# Reading a minibinder's interface with an Hpt domain

The binder covers a mostly helical surface of an Hpt domain-containing protein from Alteromonas, where nonpolar side chains lie among polar and charged ones.

Target sequence: MERAMRTENEFRNLSNHQPIWDKQEALRRLGNNASLLHTIAGMFIAQMEDKLAELNSALEKGDHEATRFVSHSIKGNAGDVGAVAVHKMAAELEKLAKAQNLDDINAVMPLFTATVSATLAAMGEE

Starting binder, 85 residues: PSPSEREEYRRMRELEERLFERFAAILRDEQGEAAEAYLRKVRRQLKRGAEHQGRPFDRAELKAIYRFLPHDFDSPRLKEFVDSI

Here is the predicted structure of the unmutated complex.
């Protein structure tokens, strides 16, 4: 209980204090190629529903390796598009999955999902 | 735009289209029908990007989109192609 509350507090802190979408940093990392950012942001949006479904399926099965693999994929893709909050949360999910601590992951999935939804909404408005 | 600018744009578009067709052909060979949902998403996003910027997509866009390959696809030939361009 205390450990799950610390993980929830960490995710809430990330949600409150990290940029939901750092577009300028993403552009800078892509050599200021706005077309490239526009394209990969669209791809990120188009695939996140499937990735969340895969993540939830892995968690339901108790499959910590599948959970780690999907979390790693989300982390990489979120980093590429400048989805900073999702990126940092997915890195923590990957870490927890490596430790086989799926209960802590399950505890934060509602907040993670809400953060993904807010991120996709912000990116879709551009 | 000048006639030479229109001709250059056409050449760029033809080159990038050939790159996509090569990408798609390799992925279809490796993944069969499973490739099609992903390729529809790729084509849609590349078209949106080109229209948004008023220019053909380039190999950097194709390389970046490859990073969004479904993680359960085992696509070593596609990886080799993407690394080569």
């Amino acid at each position: 209980m205390e450990r799950a509350m610390r993980t929830e507090n960490e995710f809430r802190n990330l949600s409150n204090h990290q940029p939901i979408w750092d577009k300028q940093e993403a552009l800078r990392r892509l050599g200021n190629n706005a077309s490239l950012l526009h394209t990969i942001a669209g791809m990120f949006i188009a695939q996140m529903e499937d990735k969340l479904a895969e993540l939830n399926s892995a968690l339901e099965k108790g499959d910590h390796e599948a959970t780690r693999f999907v979390s790693h994929s989300i982390k990489g893709n979120a980093g590429d598009v400048g989805a900073v909050a999702v990126h940092k949360m997915a890195a923590e999910l990957e870490k927890l999955a490596k430790a086989q601590n799926l209960d802590d992951i399950n505890a934060v999935m509602p907040l993670f999902t809400a953060t993904v939804s807010a991120t996709l909404a912000a990116m879709g408005e551009e | 735009p000048s006639p030479s600018e229109r001709e250059e744009y056409r050449r760029m578009r033809e080159l990038e289209e050939r790159l996509f067709e090569r990408f798609a052909a390799i992925l279809r060979d490796e993944q069969g029908e499973a490739a099609e949902a992903y390729l529809r998403k790729v084509r849609r996003q590349l078209k949106r990007g080109a229209e948004h910027q008023g220019r053909p997509f380039d190999r950097a866009e194709l390389k970046a989109i490859y990073r969004f390959l479904p993680h359960d696809f085992d696509s070593p030939r596609l990886k080799e192609f993407v690394d080569s361009i």

All structures and effects on binding here come from computation, not experiment. Each candidate makes swaps in the incumbent, the best binder so far, and is compared with it. Swaps carry forward only when a candidate becomes the incumbent.

## Across helices 2 and 3

In binder helix 2, V42 rests on target M43 and R48 on target H38. What do V42→I and R48→K do together?

Prediction: Affinity falls. Both swaps conserve chemistry, so shape may matter, but no reliable pose shows how.

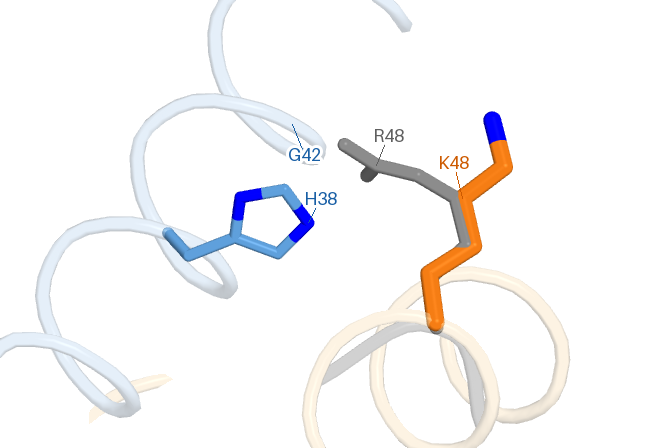
R48→K near target H38 and G42, with the old side chain gray, the new one orange and target residues blue. These views use one predicted model apiece and draw its polar contacts as dashes; the discussion ignores those that don't recur across predictions.

A64, in binder helix 3, lies against target L36. How does A64→H fare?

Prediction: This candidate is expected to be a much weaker binder. Its placement is uncertain, but a histidine ring may crowd a space that suits a methyl group.

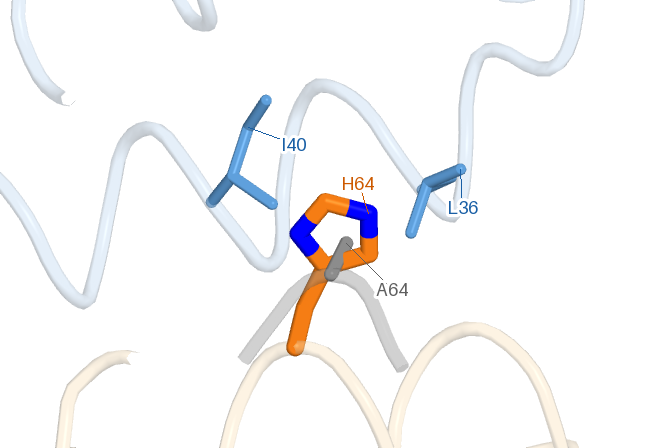
A64→H beside target L36 and I40.

Binder K41 touches target M43 and A46 and forms a salt bridge with D50, while binder R67 pairs with target D80. What follows from K41→F with R67→N?

Prediction: It binds worse in the model, with no dependable pose. Losing either positive charge could be responsible.

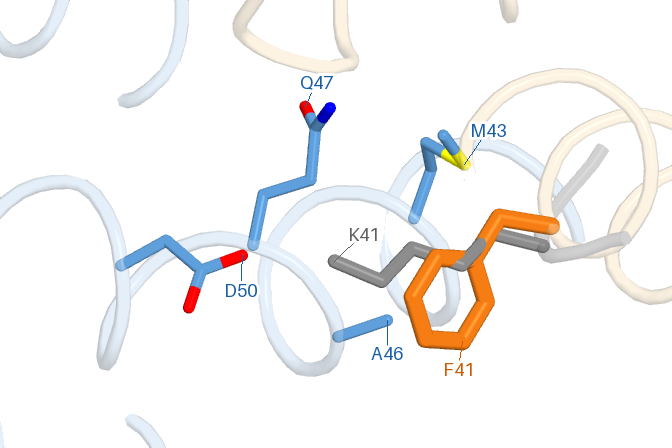
K41→F laid onto the earlier pose, with target M43, A46 and D50.

H71, in binder helix 3, hydrogen-bonds to target E54 and contacts target F69 and V70. What about H71→R?

Prediction: Affinity drops. The new contacts are unresolved, though flexible arginine may fit less well than a compact ring.

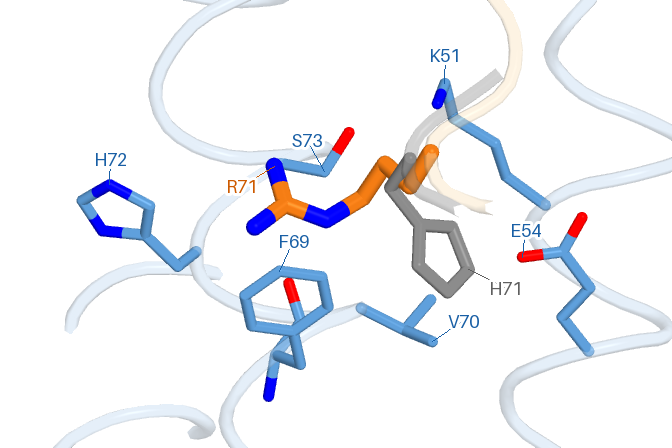
H71→R with target E54, F69 and V70.

Binder Y38, in helix 2, leans on target M43. Binder E61, in helix 3, hydrogen-bonds to target S35 and T39 and touches L36. How do Y38→F and E61→T fare?

Prediction: A weaker binder is expected. With the pose uncertain, either the missing hydroxyl of Y38 or the missing carboxylate of E61 might explain it.

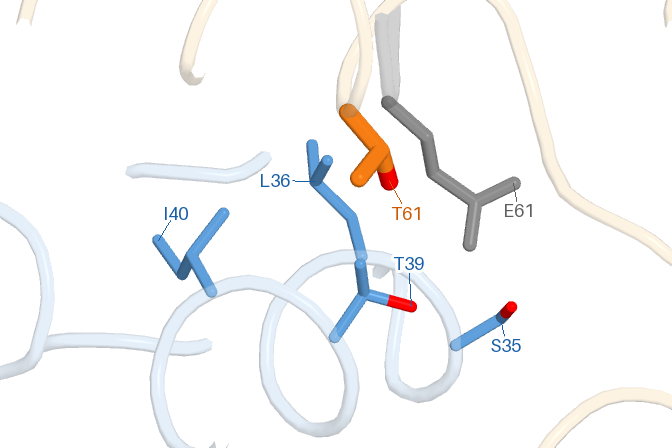
E61→T laid onto the earlier pose, near target S35, L36 and T39.

Binder Q53, in helix 2, contacts target S35, as E61 does. What happens with Q53→S and E61→F?

Prediction: Modelled affinity falls, and no clear pose emerges. Phenylalanine cannot supply glutamate's hydrogen bonds, although shortening Q53 may also contribute.

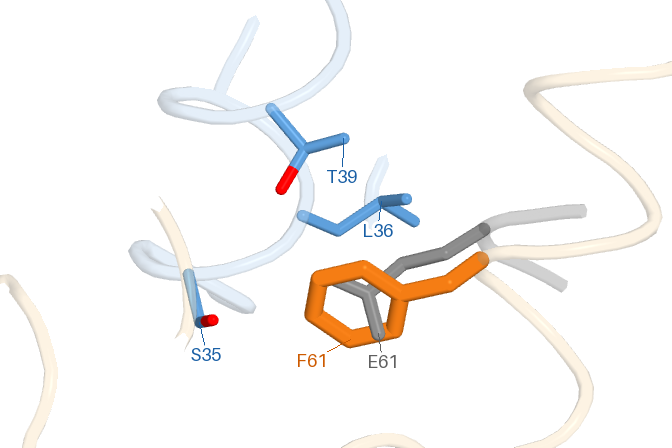
E61→F beside target S35, L36 and T39.

What if E61→D alone alters the side chain that meets target S35, L36 and T39?

Prediction: The candidate is predicted to bind far worse. Its geometry is uncertain, but aspartate keeps the charge and is one carbon shorter, which suggests that reach matters.

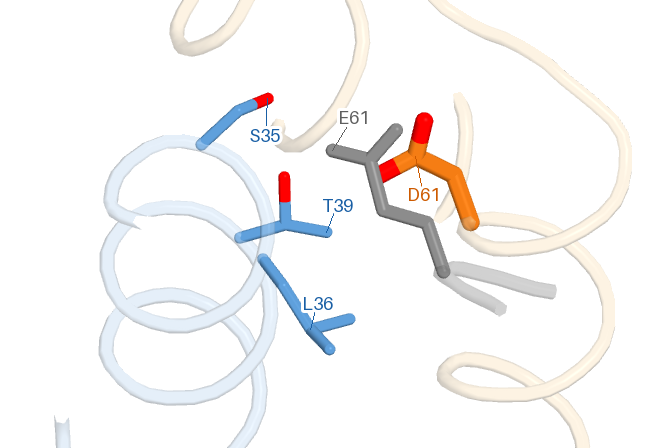
E61→D overlaid on the earlier pose, with target S35, L36 and T39.

Binder F68, in helix 3, nestles among target I40, M43, F44 and N77, with a backbone hydrogen bond to Q47. Its neighbor R67 pairs with target D80. What do R67→F and F68→V do?

Prediction: Affinity falls steeply, leaving no trustworthy pose. Valine probably underfills the ring's space, though the lost charge cannot be ruled out.

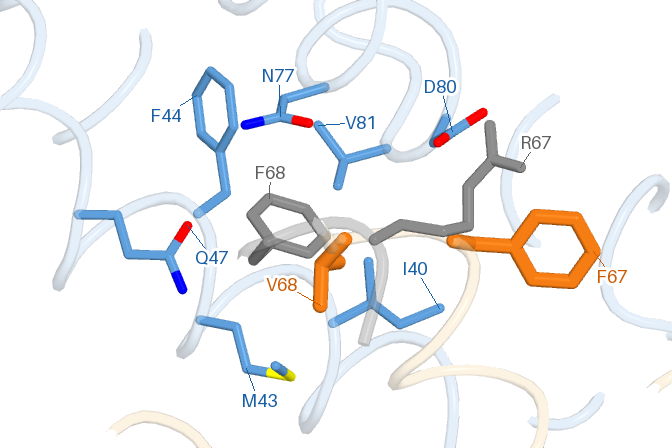
R67→F and F68→V with target I40, M43, F44, N77 and D80.

How does K41→A affect a binder whose lysine meets target M43, A46 and D50?

Prediction: It is expected to bind more weakly. No firm pose is available, but this single swap suggests that lysine's salt bridge, packing or both are useful.

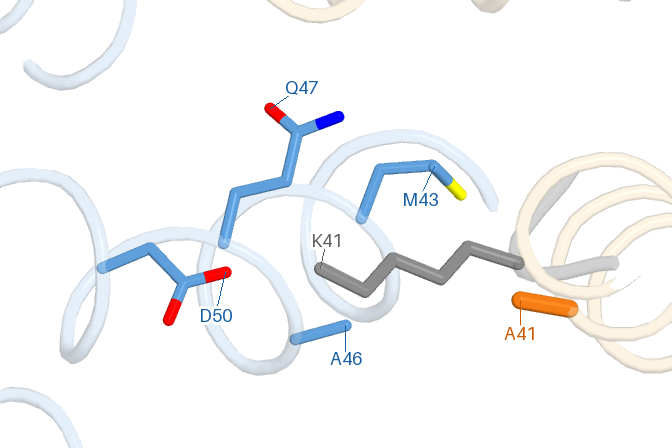
K41→A near target M43, A46 and D50.

Back at the glutamate that hydrogen-bonds to target S35 and T39, what does E61→I do?

Prediction: Computed affinity drops sharply, and the placement is unsettled. Threonine, phenylalanine, aspartate and isoleucine all lack glutamate's combination of length and a polar tip, which may be what this site needs.

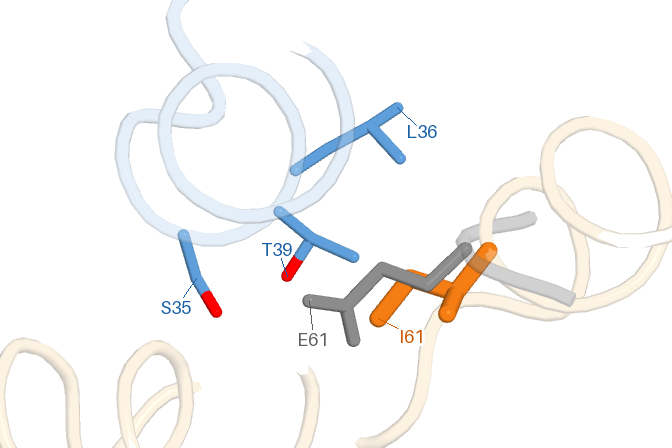
E61→I beside target S35, L36 and T39.

## Helix 2 and the loops

Binder Q45 lies over target G42 and M43. What comes of Q45→L?

Prediction: This is expected to be a much stronger binder, and it becomes the incumbent. L45 sits against target M43 and A46, a nonpolar patch that plausibly prefers leucine to an amide. The pose also shifts. Binder Y38 gains a hydrogen bond to target Q47, binder L46 meets target M43, and binder F57 meets target T39. Meanwhile, Y38 and K41 leave target M43, and E61 loses its bond to target S35.

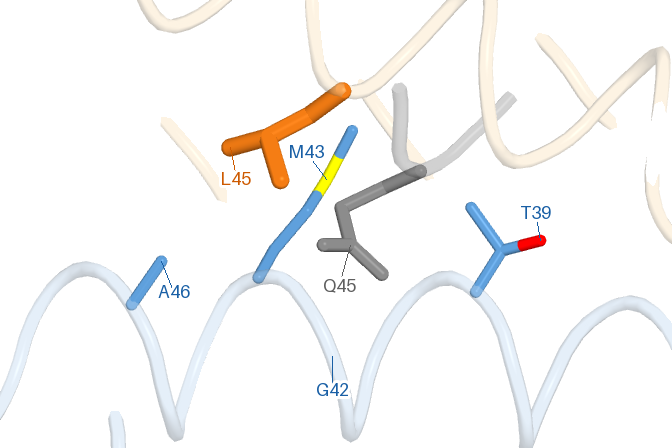
Q45→L with target G42, M43 and A46.

Binder H52, in helix 2, touches target H38, and loop residue F57 rests on target T39. How do H52→Y and F57→Y fare?

Prediction: The pair binds far worse in the model. Y52 contacts target S35 and H38, while Y57 trades packing for a hydrogen bond to target T39. That may be a poor trade, but this candidate cannot separate the swaps.

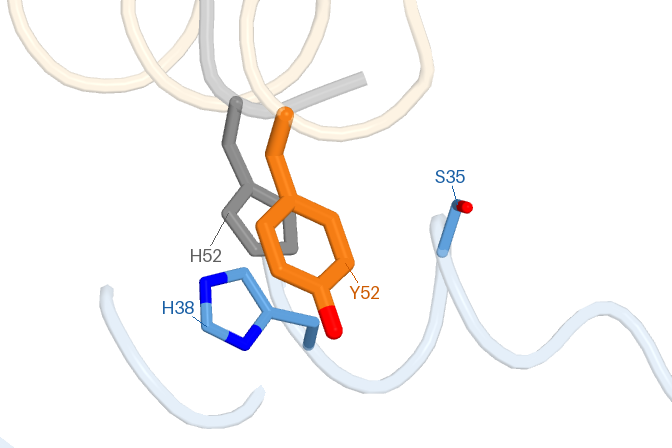
H52→Y beside target S35 and H38.

F73, in a binder loop, only grazes target F69. What does F73→Q change?

Prediction: Affinity falls a long way. Q73 makes no lasting target contact, and two hydrogen bonds vanish: a backbone bond between binder H71 and target S73, and one between binder D72 and target Q47. The ring may help position its neighbors.

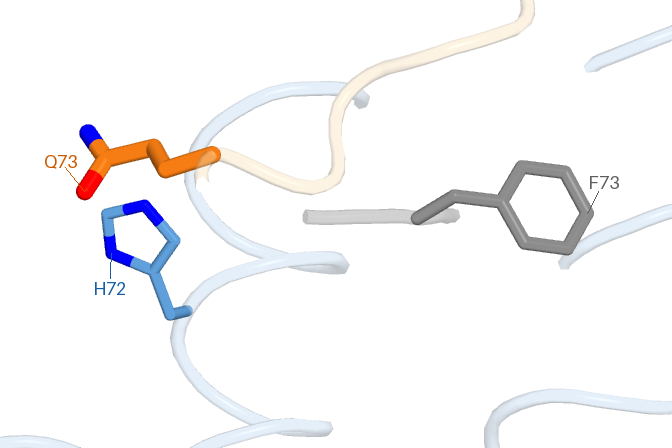
F73→Q near target H72, with the old binder laid onto the new pose.

In binder helix 2, L45 covers target M43 and A46, and G49 just brushes target T39. What about L45→E with G49→Y?

Prediction: A much weaker binder is expected, with no reliable pose. A charge on the nonpolar patch, a bulky ring replacing glycine, or both could be the cause.

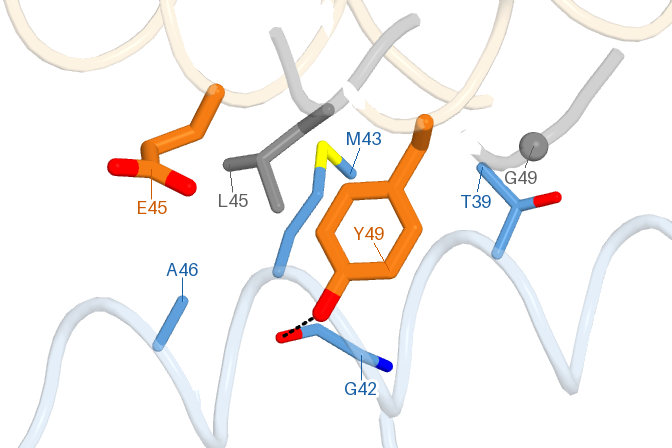
L45→E and G49→Y with target T39, G42, M43 and A46.

What does H52→Y do on its own, at the contact with target H38?

Prediction: Affinity is essentially unchanged, so the incumbent stays. Y52 touches target S35 and H38, and binder Q53 gains a hydrogen bond to that serine. The earlier loss therefore seems to depend on F57→Y, alone or in combination.

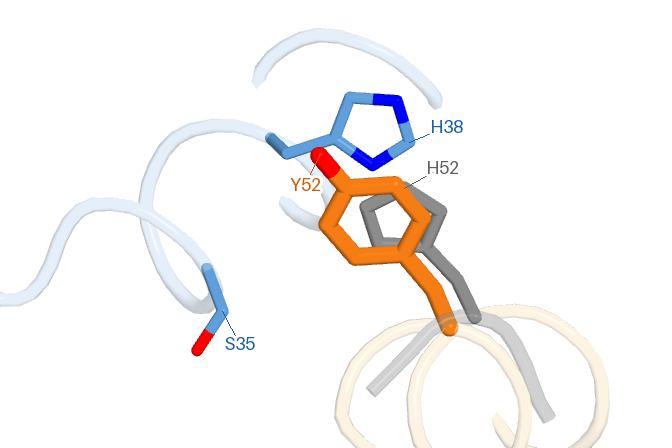
H52→Y with target S35 and H38.

## Helix 3 and its surroundings

Binder I65 presses against target L36 and M43. How does I65→T fare?

Prediction: It is predicted to bind much worse. T65 keeps target M43 but loses L36. New contacts from binder Y38, L45 and H52 apparently cannot offset a smaller, more polar side chain on this nonpolar surface.

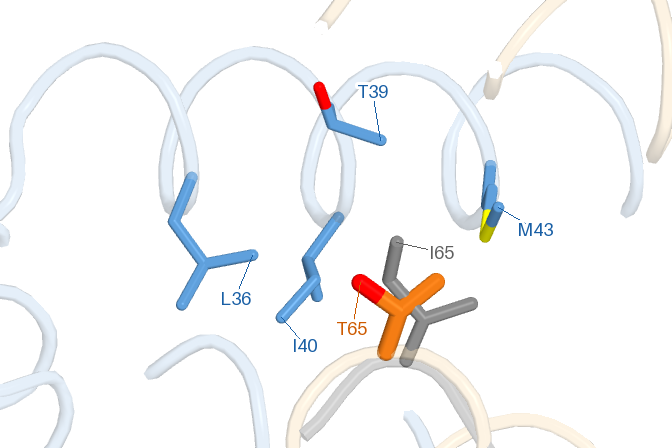
I65→T among target L36, T39, I40 and M43.

L27, in binder helix 1, has no consistent target contact, and R67 now only skims target D80. What follows from L27→V and R67→K?

Prediction: Modelled binding stays about level, and neither swap is kept. Neither new residue holds onto the target, and binder Y38 loses its hydrogen bond to target Q47. Arginine seems dispensable here in this pose.

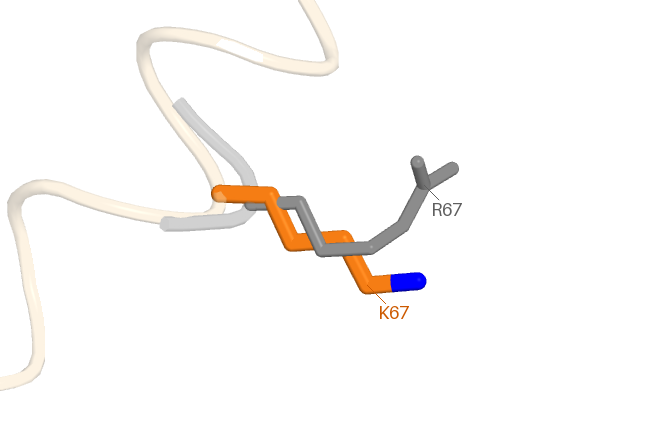
R67→K, with no target residue close enough to draw.

Neither P70 in binder helix 3 nor V82 in helix 4 steadily touches the target. What do P70→K and V82→I do?

Prediction: Affinity rises greatly, making this candidate the incumbent. The new residues also lack steady target contacts, so contacts do not explain the gain. Replacing proline might steady the helix, or isoleucine might improve internal packing, but neither swap is tested alone.

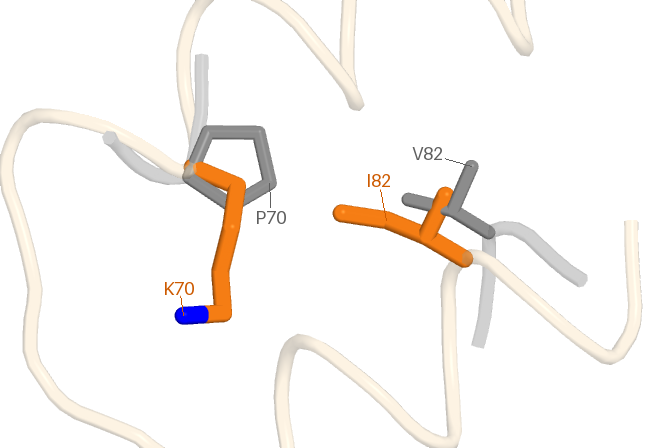
P70→K and V82→I, with no target residue close enough to draw.

Binder F73 still lightly touches target F69. What happens with F73→V?

Prediction: The candidate is expected to bind worse. V73 retains the glancing contact, but binder D72 loses a hydrogen bond to target S73. As with glutamine, removing the ring may unsettle nearby residues.

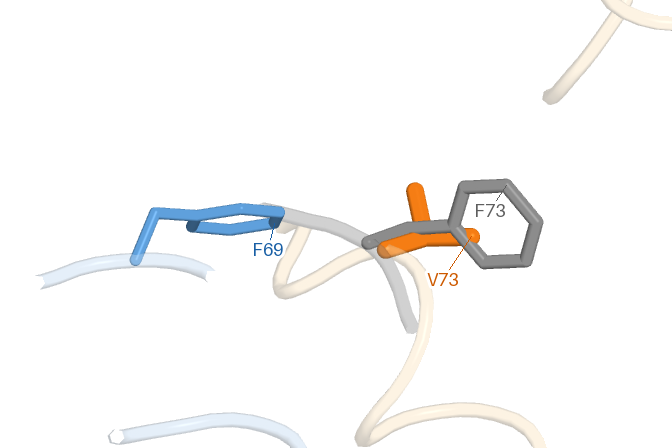
F73→V beside target F69.

## The whole interface

The best design carries Q45→L, P70→K and V82→I, and is predicted to bind far better than the start.

Final sequence: PSPSEREEYRRMRELEERLFERFAAILRDEQGEAAEAYLRKVRRLLKRGAEHQGRPFDRAELKAIYRFLKHDFDSPRLKEFIDSI

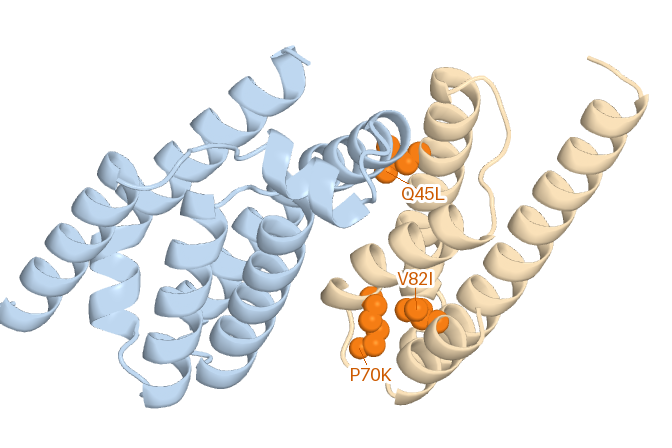
The final complex, with the target pale blue, the binder pale orange and side chains that differ from the start as orange spheres.

The predictions favor a nonpolar center around target M43, covered by binder L45, L46, I65 and the large ring of F68, with binder F57 against target T39. Single swaps support leucine at 45 and isoleucine at 65 most directly.

Around that center, they favor polar side chains of suitable reach. In the final model, binder K41 pairs with target D50, and binder E61 hydrogen-bonds to target N33 while resting on L36. Binder H71 hydrogen-bonds to target S73, G76 and D80. Binder D72, never swapped, forms a salt bridge with target K51.

The predictions also favor keeping binder F73 and the K70 and I82 pair, despite their scant target contact. They argue against adding polarity to the center, putting bulk at binder position 64, removing the lysine at 41, or giving position 61 a shorter or nonpolar side chain.